# Substitutions in a minibinder against a DUF4440 domain-containing protein

The target was a DUF4440 domain-containing protein.

Target sequence: MTNQDMYDLFHAFNRHDIEAVMEYFADDIVFDTVAGNEAYGTRIKGRQAVRERFEDTWGTMPDVQWINGNHYFADDRVISESTFVATQPDGKRIEADGVDIFTFRDGKIIGKQAFRKQRPPFEPA

Starting binder sequence: SRKKAKRIVRKIVKRIDNSPKVSPLVKYFFRRAGKVAIRYEDPKEMLEKFLRYADKIIKADLPKEEKRALRKIVRETAGV

A model of the two together, with the target as the first chain:
Amino acid sequence: MTNQDMYDLFHAFNRHDIEAVMEYFADDIVFDTVAGNEAYGTRIKGRQAVRERFEDTWGTMPDVQWINGNHYFADDRVISESTFVATQPDGKRIEADGVDIFTFRDGKIIGKQAFRKQRPPFEPA
Amino acid sequence: SRKKAKRIVRKIVKRIDNSPKVSPLVKYFFRRAGKVAIRYEDPKEMLEKFLRYADKIIKADLPKEEKRALRKIVRETAGV
Repeated sequence: MTNQDMYDLFHAFNRHDIEAVMEYFADDIVFDTVAGNEAYGTRIKGRQAVRERFEDTWGTMPDVQWINGNHYFADDRVISESTFVATQPDGKRIEADGVDIFTFRDGKIIGKQAFRKQRPPFEPA
Repeated sequence: SRKKAKRIVRKIVKRIDNSPKVSPLVKYFFRRAGKVAIRYEDPKEMLEKFLRYADKIIKADLPKEEKRALRKIVRETAGV
């Protein structure tokens, strides 16, 4: 995985292009979300289930973006920092820094762990 | 059938688009939710996904009158 690959992946996430995004993911992907009842959040296993979760995110947050991405490489892992931005149906904004840890095998993502600052939604200026 | 499920989703979105009680922002959310949901091939799954997205939108901090209008449209269109 290269920095260009991570840029392209994030650009695909920001276009809400599910087919482009899923080309990076292995069949045995495990996605640990930001929130949940477990130490790891909520664990989503398998390419189809992860696809559906990404579609759900865009279906409920239609303007969501991961902006200002920076990618740091270490062996089979990439650490991506970015800022999560979205609008809620009530007009409040979500804007919070976060981190994704990606684990790769043979050029495909087999792990995605998401973390985000616990900032409340706020009224835009 | 898938065709019937798509018709129900599109009708809900259209009725919301035409409602004077629903804000332009919420209308946009429903249009996008509809676009995501209709990509599902299974008609039961399509409707379940759309209704779950609708519920999340309606549970936001919206004016009570707007919530009532949205609930009425969804209930009448999906339940008939």

All structures and binding outcomes here were predicted by computation, not measured.

## Arg52→Lys

In the starting design, which served as the first reference, Arg52 on the binder's third helix formed a salt bridge with target Asp56. The bottom line on Arg52→Lys was improved predicted binding.

Lysine kept the salt bridge. Elsewhere, binder Tyr40 settled against target Glu55, while binder Arg39 lost its bridge to that glutamate. These contacts did not clearly explain the gain. The mutant became the reference.

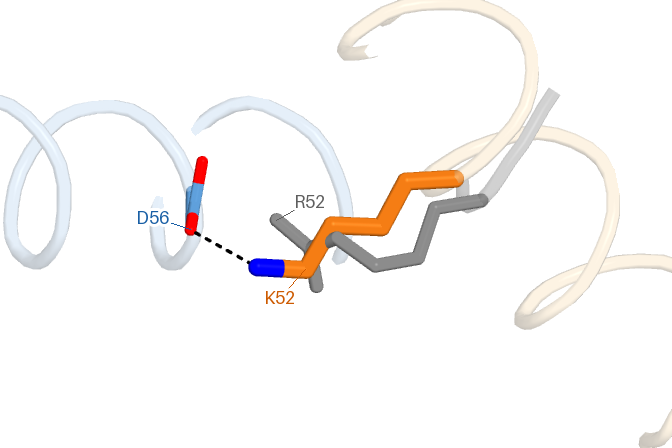
Arg52→Lys, with the old side chain in gray, the new one in orange and target Asp56 in blue. In every panel, a dashed line is a polar contact in that particular model; the text follows the consensus of the predictions, so the two can differ.

## Phe29→Leu

Phe29, on the binder's second helix, lay against target loop residues Pro62, Gln88 and Pro89. Phe29→Leu was predicted to make the design bind far worse.

The mutant could not be placed reliably on the target. Aromatic rings stack well against prolines, and the smaller, branched leucine probably could not replace that flat surface.

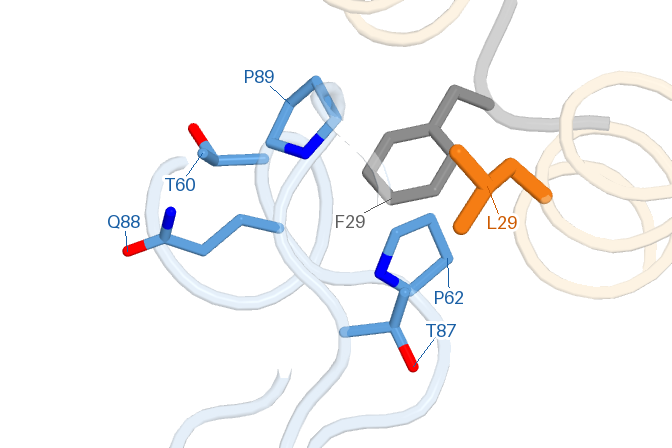
Phe29→Leu beside target Pro62, Gln88 and Pro89.

## Tyr53→Trp

Binder Tyr53, on the third helix, hydrogen-bonded to target Asp56 and rested against Asp56, Gly59 and Thr60. With Tyr53→Trp, modelled binding deteriorated sharply relative to the reference.

No dependable bound arrangement emerged. Tryptophan is bulkier and lacks the hydroxyl, so it may have fitted poorly against the target helix.

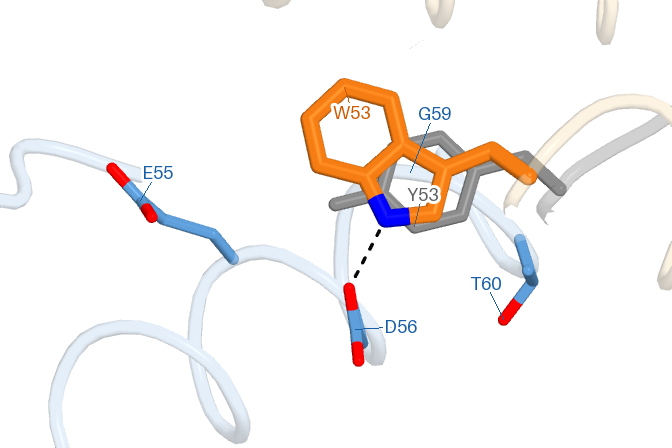
Tyr53→Trp with target Glu55, Asp56, Gly59 and Thr60.

## Arg32→Leu

Arg32, on the binder's second helix, touched target Pro62. Arg32→Leu yielded a binder expected to grip the target much less firmly than the reference.

Its placement was too uncertain to assign contacts. A hydrophobic residue can suit a neighbouring proline, but leucine's branched shape or lack of polar groups may have been a poor match here.

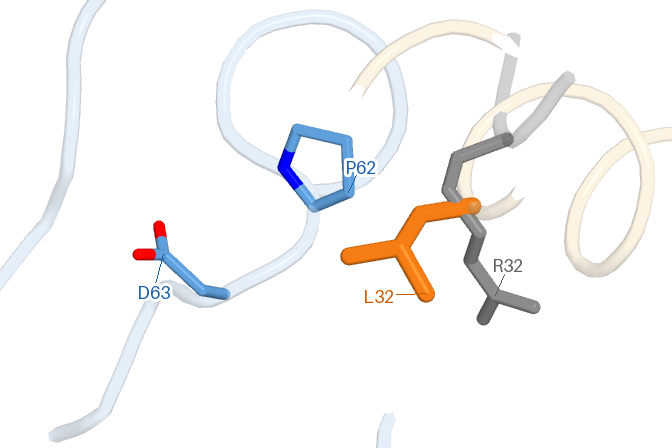
Arg32→Leu near target Pro62 and Asp63.

## Phe29→His

Phe29→His put a smaller, polar ring where the binder's phenylalanine met target Pro62, Gln88 and Pro89. The prediction was a far worse binder.

The model gave no trustworthy complex. A flat ring alone was apparently insufficient, perhaps because burying histidine's nitrogens is costly without hydrogen-bond partners.

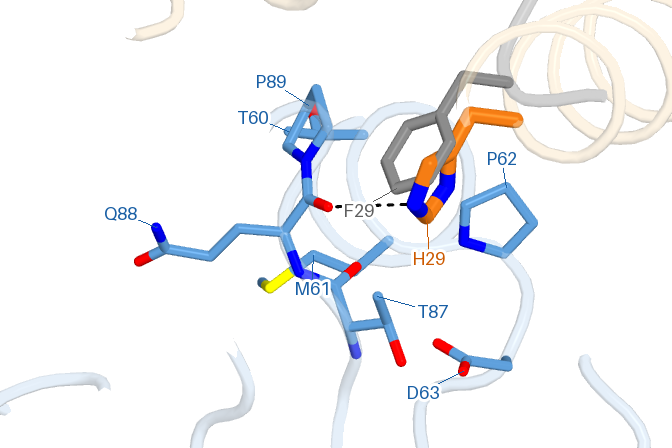
Phe29→His among target residues including Pro62, Gln88 and Pro89.

## Ala33→Thr

Ala33, on the binder's second helix, only grazed target Gly59. After Ala33→Thr, the binder was predicted to bind much more loosely.

The binder shifted, leaving Thr33 brushing target Pro62. Binder Leu25 traded target Pro89 for Gly91, binder Tyr28 left Pro62 to hydrogen-bond with Asp63, and binder Val36 lost Glu55. The larger, branched threonine probably lacked room in the original arrangement.

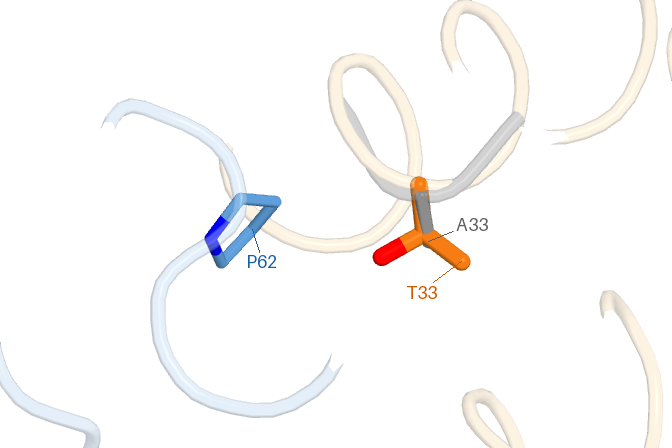
Ala33→Thr near target Pro62, with the old binder laid onto the new pose.

## Ile57→Phe

Ile57, on the binder's third helix, sat against target Pro89. The verdict on Ile57→Phe was much poorer predicted binding.

No clear binding mode was found. Several binder side chains already surrounded that proline, and a rigid ring may have overcrowded them.

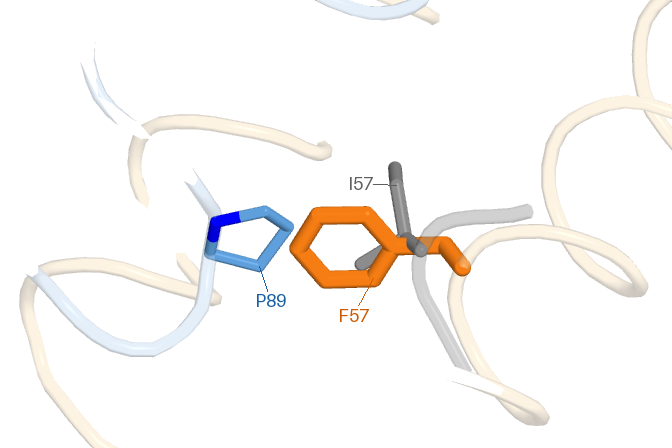
Ile57→Phe near target Pro89, with the mutant laid onto the earlier design's pose.

## Tyr53→Ala

Tyr53→Ala removed the binder side chain that hydrogen-bonded to target Asp56 and covered Gly59 and Thr60. In the model, this made the design bind far worse.

The mutant's position on the target was unresolved. Together with the tryptophan result, this suggested that the site needed tyrosine's particular size, its hydroxyl, or both.

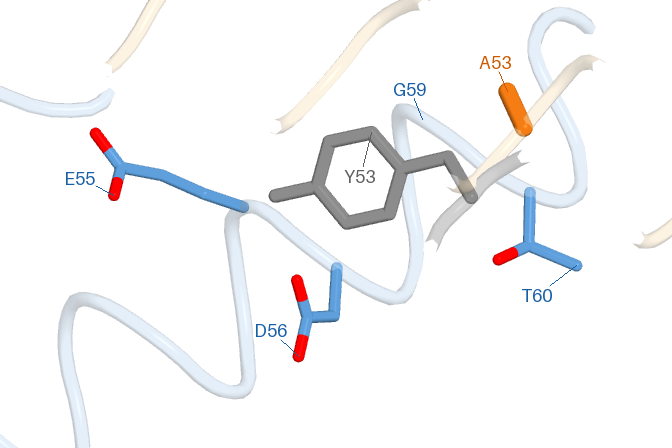
Tyr53→Ala with target Glu55, Asp56, Gly59 and Thr60.

## Arg32→Asn

Arg32→Asn put a short, neutral amide in place of the binder arginine that touched target Pro62. Relative to the reference, computed binding improved greatly.

Asn32 kept the proline contact and added hydrogen bonds to the backbone of target Trp58 and Gly59. Its amide probably sat at a suitable distance from that backbone, whereas arginine was too long and leucine had no polar group to offer. This mutant, which also carried Lys52, became the reference.

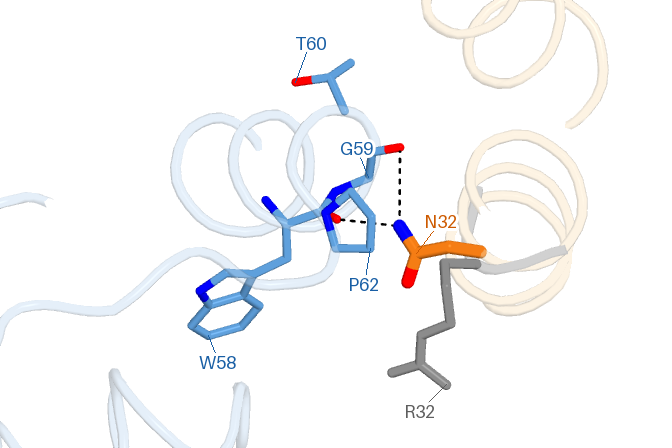
Arg32→Asn with target Trp58, Gly59, Thr60 and Pro62.

## Arg39→Phe

Arg39, on the binder's second helix, lay near another positive charge, target Arg51. Arg39→Phe yielded a binder predicted to hold the target far less firmly than the reference.

Phe39 found no lasting partner, and binder Tyr40 lost its contact with target Glu52. Any relief from repulsion may have been outweighed by disturbing that tyrosine and leaving a hydrophobic ring in charged surroundings.

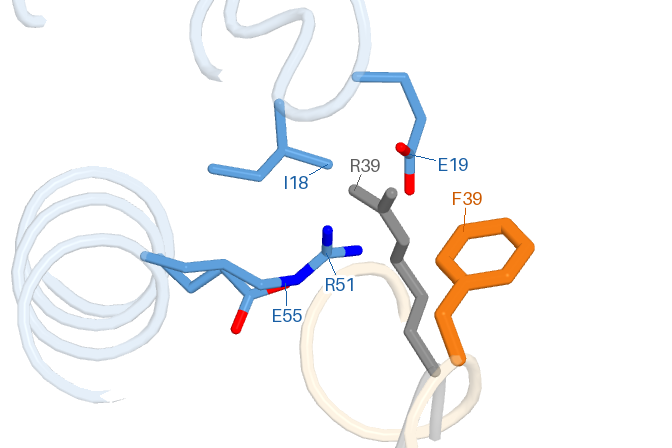
Arg39→Phe with target Ile18, Glu19, Arg51 and Glu55.

## Arg39→Lys

Arg39→Lys changed the same binder side chain near target Arg51 while retaining its charge. The result was essentially no change in predicted binding.

Lys39 made no persistent target contact, and binder Val26 lost touch with target Pro89. A flexible, charged residue seemed sufficient at this position. The reference kept Arg39.

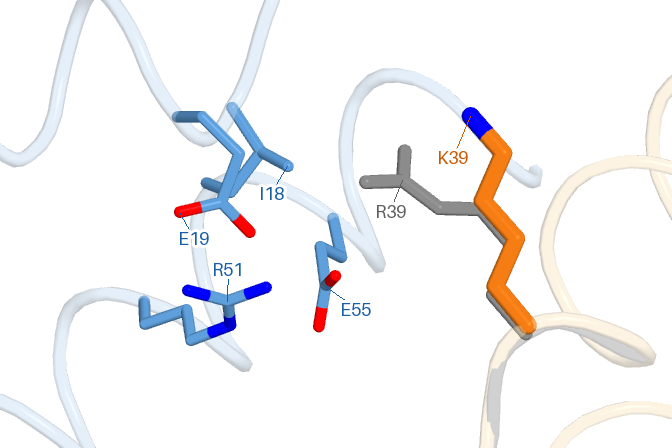
Arg39→Lys with target Ile18, Glu19, Arg51 and Glu55.

## Asn32→Trp

Binder Asn32 hydrogen-bonded to the backbone of target Trp58 and Gly59 and touched Pro62. After Asn32→Trp, the binder was expected to bind far more loosely.

Trp32 still bonded to the Trp58 backbone and leaned on Gly59 and Pro62, but the hydrogen bond to Gly59 disappeared. Binder Tyr40 also lost its packing against target Glu55. Extra bulk apparently could not replace the small amide's polar fit.

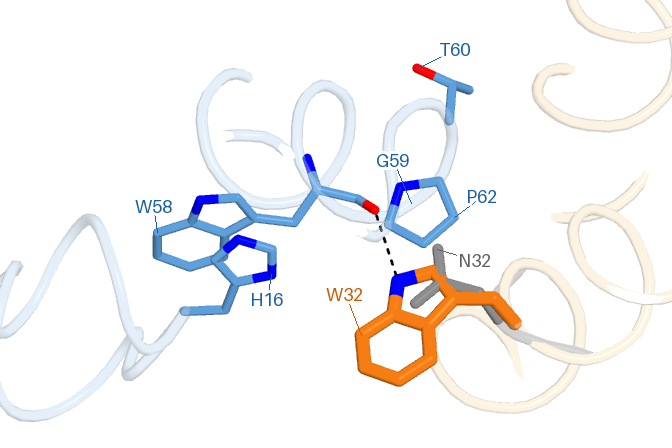
Asn32→Trp with target His16, Trp58, Gly59 and Pro62.

## Phe29→Tyr

In the reference, binder Phe29 contacted target Thr60, Pro62, Gln88 and Pro89. Phe29→Tyr added a hydroxyl to its ring, and the bottom line was much poorer computed binding.

Tyr29 gained a hydrogen bond to the backbone of target Thr87 and lost the Thr60 contact. Accommodating the hydroxyl may have displaced the ring or cost more in lost hydration than the new bond repaid.

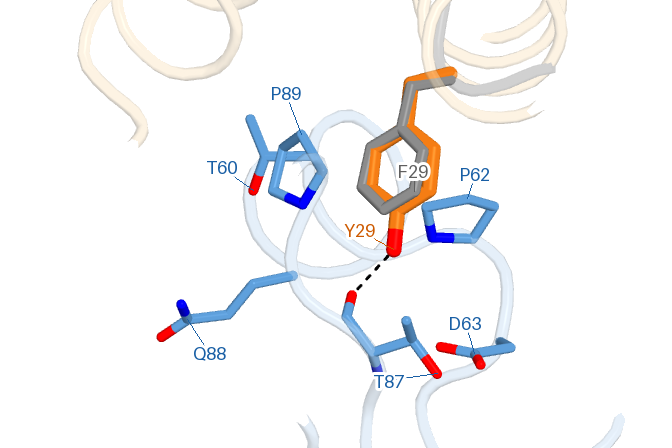
Phe29→Tyr with target Thr60, Pro62, Thr87, Gln88 and Pro89.

## Tyr28→Glu

Tyr28, on the binder's second helix, rested on target Pro62. With Tyr28→Glu, the design was predicted to bind about as well as before.

Glu28 had no regular contact with the target, suggesting that the tyrosine had contributed little, perhaps because binder Phe29 and Asn32 also covered that proline. The substitution was not carried forward.

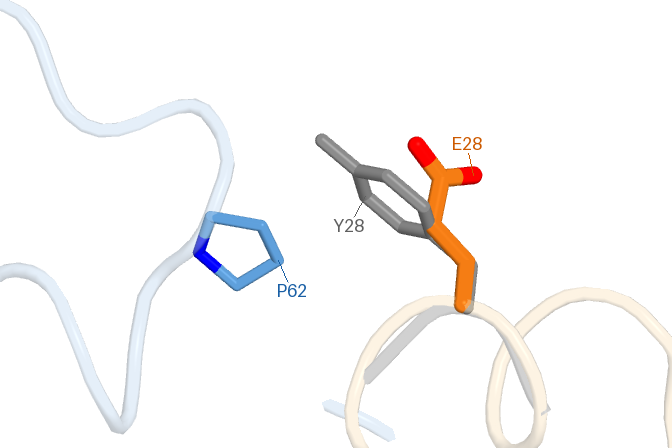
Tyr28→Glu beside target Pro62.

## Glu45→Lys

Glu45, on the binder's third helix, sat close to the similarly charged target Glu52. With Glu45→Lys, predicted binding improved relative to the reference.

Lys45 formed a salt bridge with Glu52. Reversing the charge probably turned repulsion into attraction, extending the row of binder lysines along the acidic target helix. The mutant became the reference.

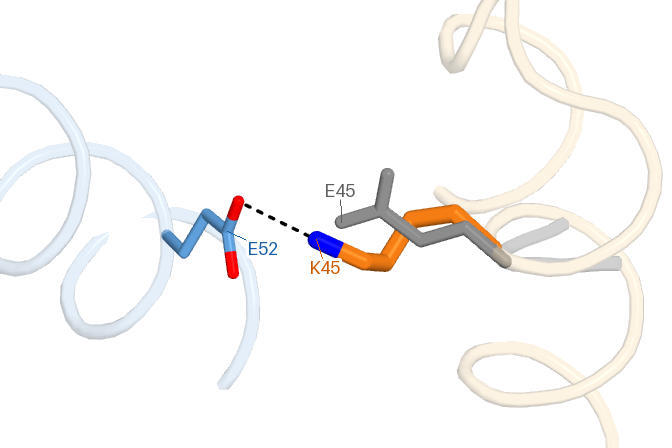
Glu45→Lys beside target Glu52.

## Phe29→Ile

Phe29→Ile placed a branched aliphatic side chain where the binder's ring met target Pro62, Gln88 and Pro89. The model indicated a much worse binder.

Ile29 touched target Thr60 and both prolines but missed Gln88. As with leucine, hydrophobicity without a broad, flat face seemed inadequate.

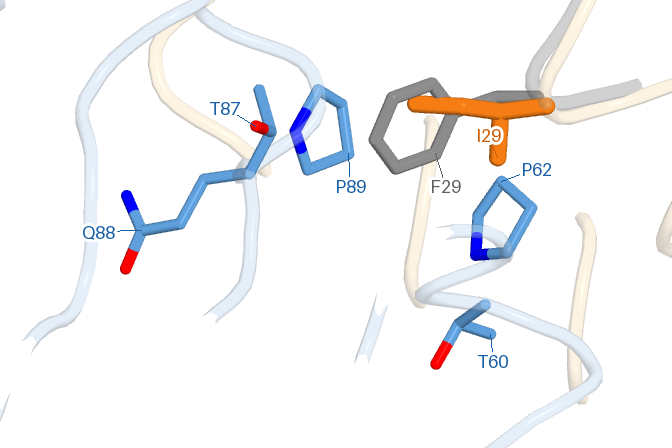
Phe29→Ile with target Thr60, Pro62, Gln88 and Pro89.

## Ala60→Ser

Ala60, in a binder loop, lay against target Pro89. After Ala60→Ser, the binder was expected to bind much as before.

Ser60 kept the same contact, so its hydroxyl appeared to be tolerated without adding anything. The reference retained alanine.

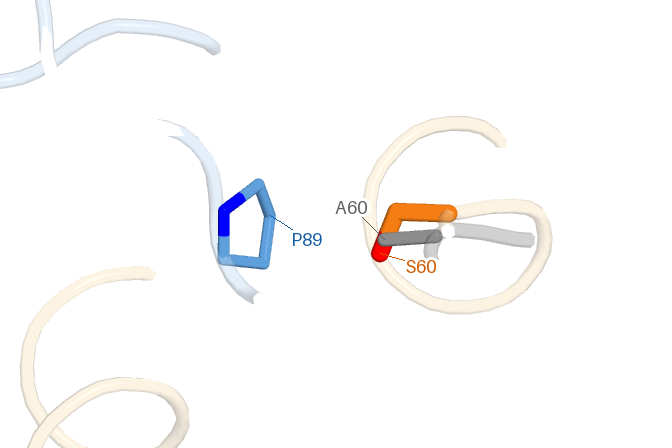
Ala60→Ser beside target Pro89.

## The final design

The best design combined Arg52→Lys, Arg32→Asn and Glu45→Lys. It was predicted to bind far better than the start, and its interface was modelled with confidence.

Final binder sequence: SRKKAKRIVRKIVKRIDNSPKVSPLVKYFFRNAGKVAIRYEDPKKMLEKFLKYADKIIKADLPKEEKRALRKIVRETAGV

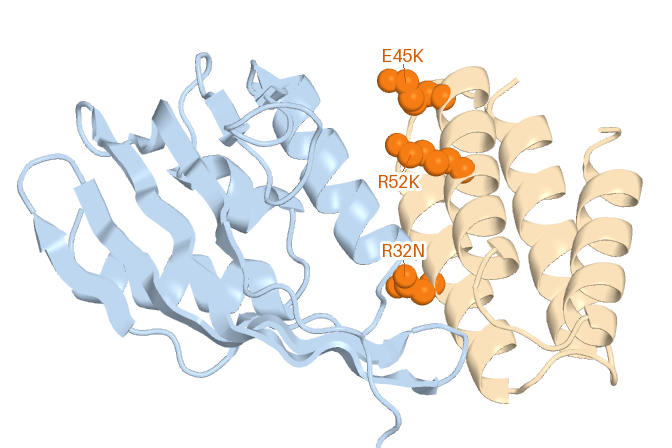
The final complex, with the target in pale blue, the binder in pale orange and the side chains that differ from the start as orange spheres.

## What the predictions favored

Against the target's loops, the predictions favored a flat, nonpolar phenylalanine at binder position 29, spanning Pro62, Gln88 and Pro89. Leucine, isoleucine, histidine and tyrosine all fared far worse. Binder Leu25, Val26, Ile57, Ala60 and Leu62 completed the cluster around target Pro89.

Along the target's helix, they favored tyrosine at binder position 53 for packing and hydrogen bonding, and the short amide of asparagine at 32 for reaching the backbone of Trp58 and Gly59. Binder lysines at 45, 49 and 52 complemented target Glu52 and Asp56, although Lys49 was never varied.

There was some latitude at binder positions 28, 39 and 60, which accepted glutamate, lysine and serine respectively. The predictions argued against added bulk at 33 or 57, leucine or tryptophan at 32, a larger or much smaller residue at 53, a hydrophobic ring at 39, and a negative charge at 45 facing the target's acidic patch.